Client: What chemical problem does this site on the HTH-type transcriptional repressor AseR, from Bacillota, pose for a nanobody?

The target sequence is: MNRLTNLFKILSDETRLRILVLLFQERCCVCELCGVLNVSQPKISKGLSKLKDLGIVADERKEKFVYYSLKSEDRALLGIIKNIVENIDAYPQLAEDRKNLSDKEKFSSQCCPSY

The starting nanobody is: EVQLLESGGGEVQPGGSLRLSCAASGFTFLLYSMSWYRQAPGKQREWVSTINQLDSIGYAESVKGRFTISRDNAKNTLYLQMSSLRAEDTAVYYCAARQAGYNLRPLIDEKNYDYWGQGTLVTVKP

Consultant: The site mixes hydrophobic helix surface with charges of both signs and exposed backbone. A binder has to cover the greasy parts while compensating polar groups for the water they lose. Every structure and outcome here comes from computer prediction, with no laboratory measurement. Numbering is sequential along each chain, not by an antibody scheme.

Client: In the binder's CDR2, Gln53 rests against target Phe24 and hydrogen-bonds to its backbone. Is Q53Y better, worse or the same for binding?

Consultant: Far worse, by prediction. The variant has no reliable placement on the target, perhaps because a bulky ring cannot fit where the amide sits.

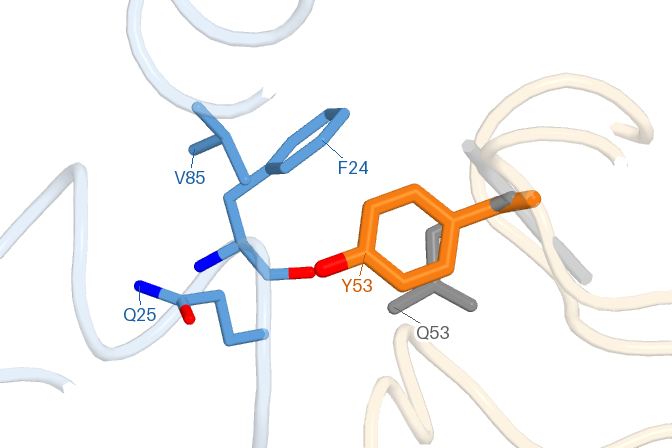
Q53Y near target Phe24, Gln25 and Val85, with the old side chain gray, the new one orange and target residues blue. In every panel, a dashed line is a polar contact in that particular model; only those that persist from model to model count as bonds in the text.

Client: Ala100, in the binder's CDR3, lies against target Gln25 and Glu26. Is A100G worth pursuing?

Consultant: Yes, it is predicted to bind far better. Gly100 only grazes the target, but binder Gly101 gains backbone hydrogen bonds to target Gln25 and Glu26, and binder Tyr102 settles against that glutamine. Removing the methyl probably lets the loop seat more closely. This variant becomes the parent sequence, the one further substitutions build on.

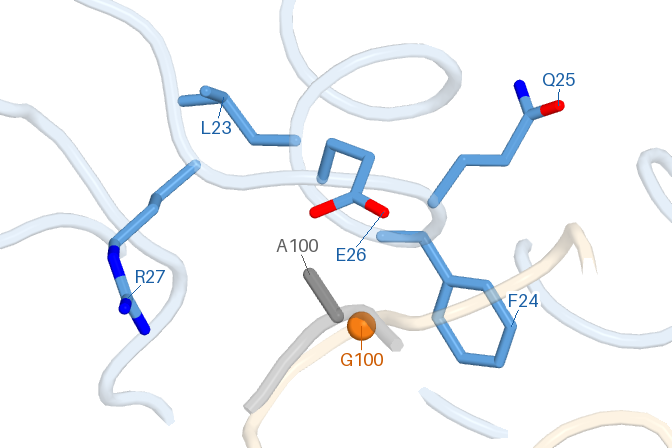
A100G beside target Phe24, Gln25 and Glu26.

Client: Binder Gly101 now bonds to target Gln25 and Glu26. What is the effect of G101A?

Consultant: Negative, as computed. The Gln25 bond survives, but the Glu26 bond goes, and binder Tyr102 loses its packing against both residues. Even a methyl seems to disturb the loop.

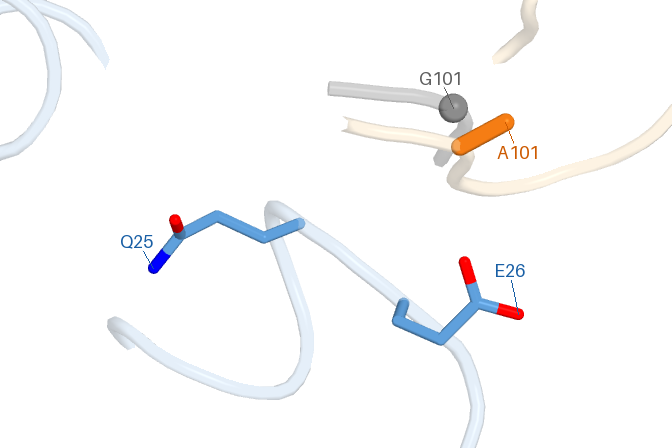
G101A with target Gln25 and Glu26.

Client: Binder Tyr102 contacts target Gln25, Glu26, Arg98 and Leu101. In what direction, if any, would Y102R move binding?

Consultant: Sharply downward, in the prediction. The arginine hydrogen-bonds to target Ser102 but gives up Glu26 and Leu101, and binder Gly101 loses its Glu26 bond. It also puts positive charge beside target Arg98, so repulsion probably compounds the lost packing.

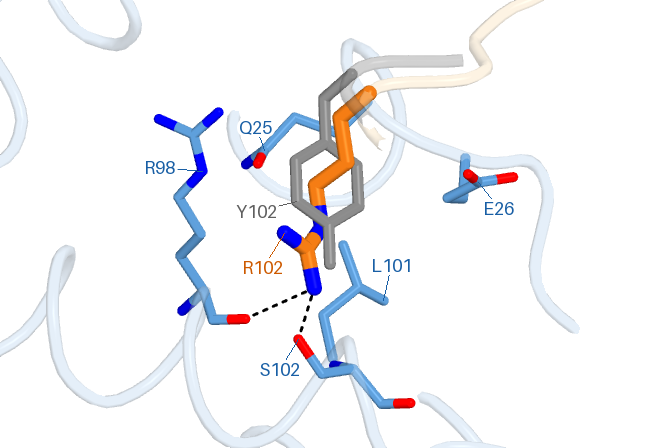
Y102R among target Gln25, Glu26, Arg98, Leu101 and Ser102.

Client: Back at binder Gly101, with its bonds to target Gln25 and Glu26, does G101Y make the nanobody stickier?

Consultant: No, it is expected to be less sticky. Tyrosine keeps the Gln25 bond and leans on Glu26, but the backbone bond to Glu26 disappears again. The loop may need a shape that glycine adopts most easily.

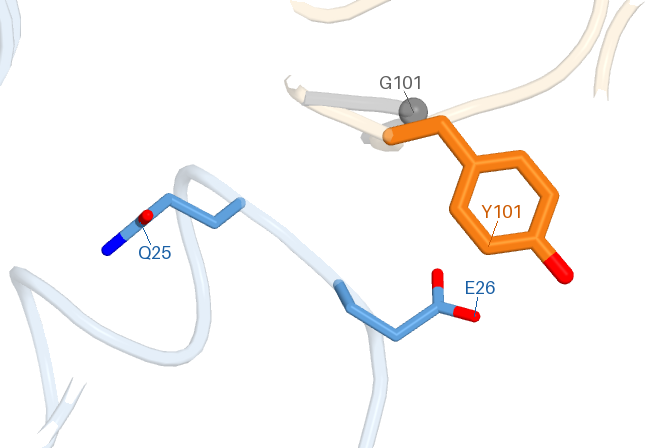
G101Y with target Gln25 and Glu26.

Client: Q53A removes the binder amide that bonds to the backbone of target Phe24. Is it better, worse or the same as the parent sequence?

Consultant: Predicted binding is worse. Alanine still touches Phe24 but makes no hydrogen bond, which suggests that packing alone does only part of the job.

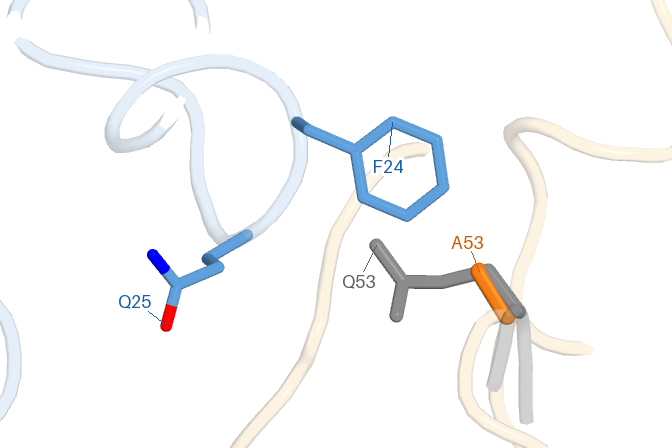
Q53A beside target Phe24 and Gln25.

Client: Asp114, in the binder's CDR3, forms a salt bridge with target Arg27. Is D114N worth pursuing?

Consultant: No, modelled binding is worse. Asparagine loses the bridge and merely brushes target Lys62, although binder Tyr102 gains a hydrogen bond to the backbone of target Ser102. With size nearly unchanged, the missing charge is the likely cause.

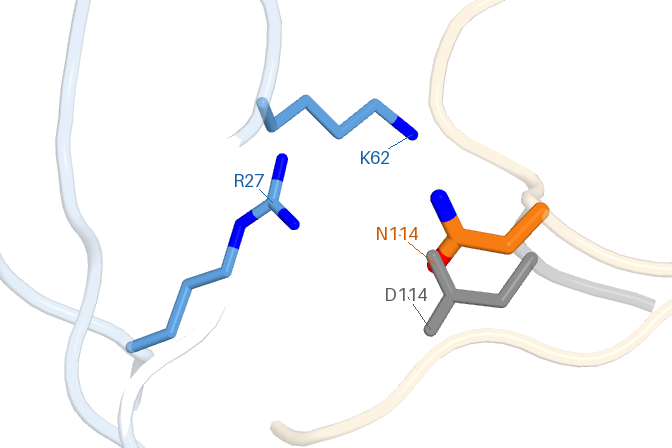
D114N near target Arg27 and Lys62.

Client: And the effect of D114Q, which replaces that same partner of target Arg27 with a longer amide?

Consultant: Negative, the prediction says. Glutamine hardly contacts Arg27. Binder Arg98 no longer sits close to that like charge, but neither this relief nor the extra reach appears to replace the salt bridge.

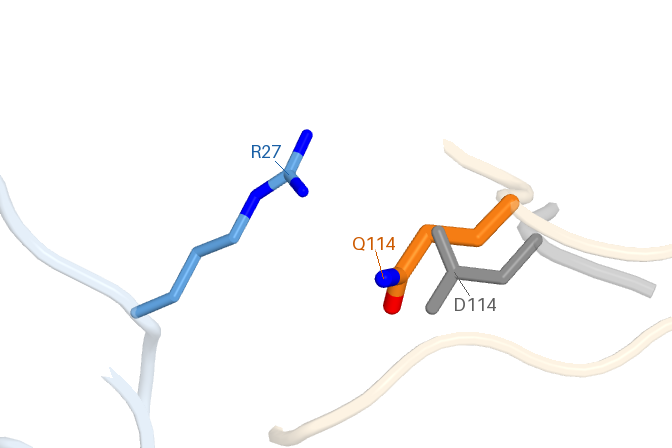
D114Q with target Arg27.

Client: Q53N shortens the binder side chain that touches and bonds to target Phe24. Which way, if any, does binding move?

Consultant: Upward, as modelled. Asparagine keeps both the packing and the backbone hydrogen bond, so the contacts do not explain the gain. Possibly a shorter side chain gives up less freedom on binding. Q53N joins A100G in the parent sequence.

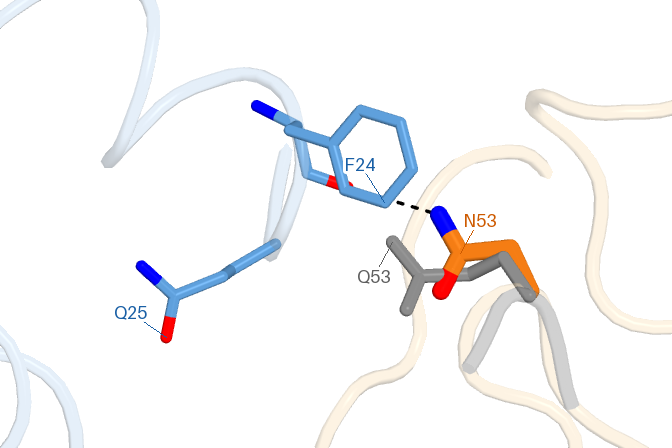
Q53N beside target Phe24 and Gln25.

Client: Asp55, in the binder's CDR2, pairs with target Lys82 but lies near the like charge of target Glu86. Does D55W make the binder stickier?

Consultant: No, less sticky by prediction. Tryptophan rests on Lys82 without a salt bridge. Packing is also lost between binder Asn53 and target Phe24, and between binder Tyr102 and target Arg98. These losses apparently outweigh any relief from repulsion.

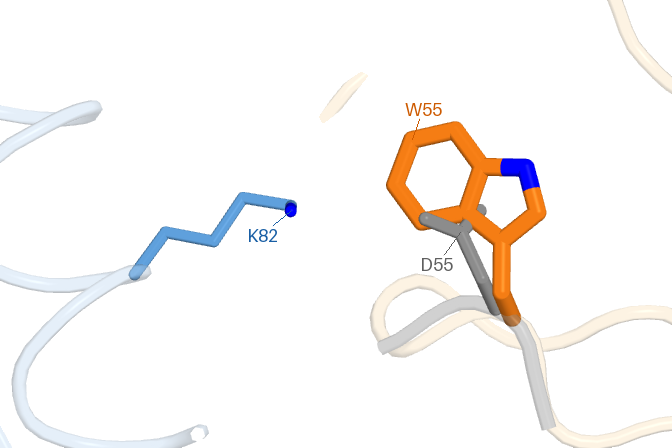
D55W with target Lys82.

Client: Binder Asn53 now supplies the packing and hydrogen bond at target Phe24. Is N53Y better, worse or the same?

Consultant: Far worse, as computed. Once more no dependable bound arrangement emerges, so tyrosine seems unsuited here even with the altered CDR3.

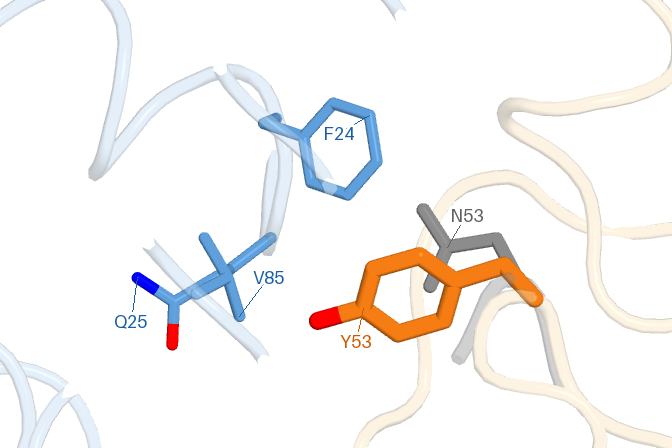
N53Y near target Phe24, Gln25 and Val85.

Client: Leu31, in the binder's CDR1, nestles against target Phe24, Leu70 and Leu78. Is L31I worth pursuing?

Consultant: Not for binding, which is predicted to stay about the same. Isoleucine keeps Phe24 and Leu78 while losing Leu70, and presumably covers enough of this hydrophobic patch. The parent sequence retains leucine.

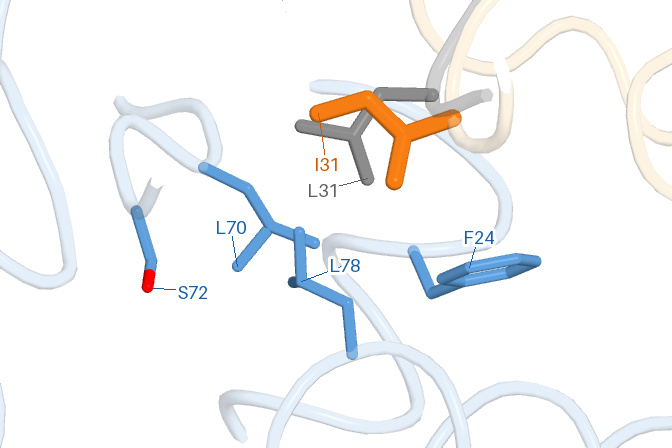
L31I among target Phe24, Leu70, Ser72 and Leu78.

Client: Binder Tyr102 spans target Gln25, Glu26, Arg98 and Leu101, and bonds to the backbones of target Gln25 and Ser102. What is the effect of Y102L?

Consultant: Negative for expected binding. Leucine keeps the Gln25 backbone bond and still touches Arg98 and Leu101, but loses the other packing and the Ser102 bond. The broad ring and its hydroxyl probably offer more than hydrophobicity alone.

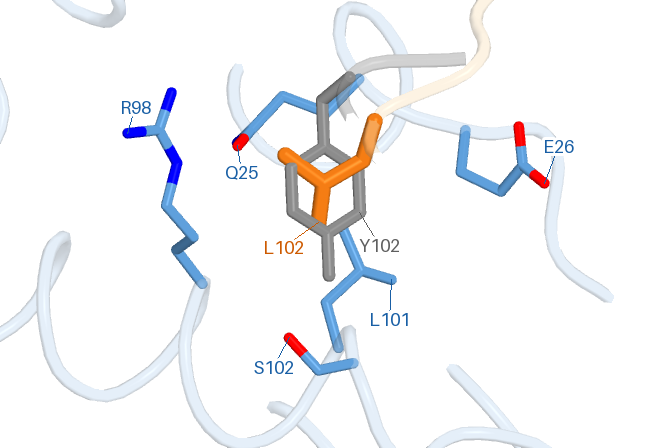
Y102L among target Gln25, Glu26, Arg98, Leu101 and Ser102.

Client: Gln99, in the binder's CDR3, hydrogen-bonds to the backbone of target Leu70. In what direction, if any, would Q99Y move binding?

Consultant: Upward, by prediction. Tyrosine bonds to the backbones of both target Leu70 and Leu23, and lies against target Leu23, Glu26, Arg27 and Ser69. Binder Thr28 also switches its hydrogen bond from the backbone of target Ser72 to Glu73. The ring likely fills spare room while preserving the polar anchor. Q99Y enters the parent sequence.

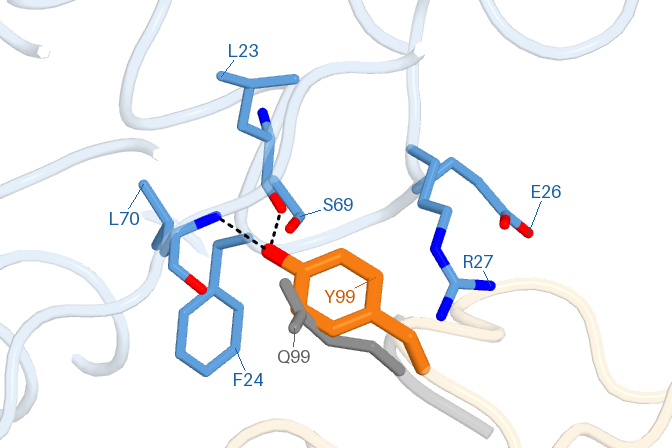
Q99Y among target Leu23, Glu26, Arg27, Ser69 and Leu70.

Client: Leu54, in the binder's CDR2, touches target Phe24 and Val85. Does L54R make the binder stickier?

Consultant: No, it is modelled as less sticky. Arginine keeps both contacts and reaches target Glu86, but approaches the positive charge of target Arg98, while binder Leu30 loses contact with Phe24. Charge is probably costly on this hydrophobic patch.

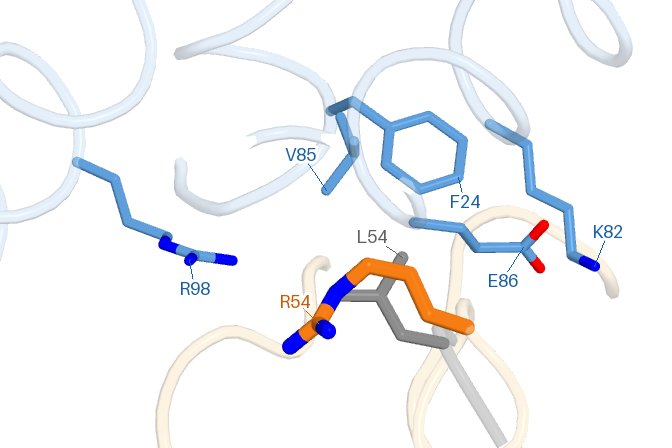
L54R near target Phe24, Val85, Glu86 and Arg98.

Client: N53D puts an acid in place of the binder amide that bonds to target Phe24. Better, worse or the same?

Consultant: Far worse in the prediction, with no trustworthy bound structure. Aspartate matches asparagine in size but, when charged, cannot donate a hydrogen bond. If the partner is the backbone carbonyl of Phe24, that would explain the preference for an amide.

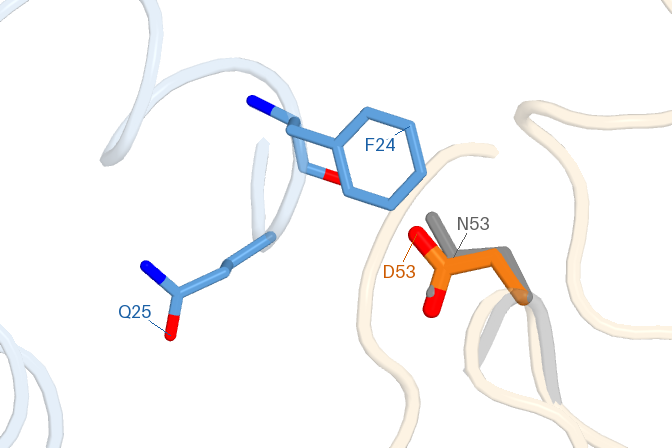
N53D laid onto the parent sequence's pose, beside target Phe24 and Gln25.

Client: Which design comes out best overall?

Consultant: The one carrying A100G, Q53N and Q99Y. It is predicted to bind far better than the start, with a confidently modelled interface.

Its sequence is: EVQLLESGGGEVQPGGSLRLSCAASGFTFLLYSMSWYRQAPGKQREWVSTINNLDSIGYAESVKGRFTISRDNAKNTLYLQMSSLRAEDTAVYYCAARYGGYNLRPLIDEKNYDYWGQGTLVTVKP

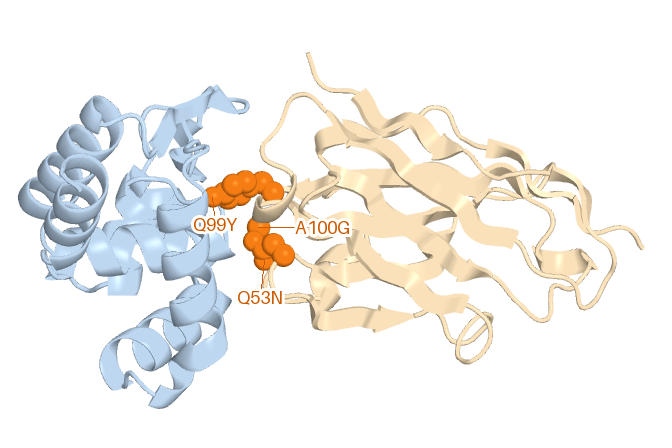
The final complex, with the target pale blue, the binder pale orange and side chains that differ from the start as orange spheres.

Client: So what does this target want from a binder?

Consultant: The predictions favor hydrophobic side chains at binder positions 30, 31 and 54 around target Phe24, with leucine or isoleucine serving at 31. Beside them, position 53 does best with a short, neutral amide that bonds to the target backbone.

In CDR3, they favor glycines at 100 and 101, apparently letting the loop lie along target Gln25, flanked by tyrosines at 99 and 102 that combine packing with hydrogen bonds to backbone. Binder Asp55 pairs with target Lys82, and binder Asp114 with target Arg27 and Lys62. Binder Arg98 pairs with target Glu26, though no variant tests it.

They argue against tyrosine, alanine or an acid at binder position 53, adding a side chain at 101, trading away the ring at 102, and giving up either aspartate's salt bridge. They also disfavor arginine at 54 or 102, where it meets the target's own Arg98.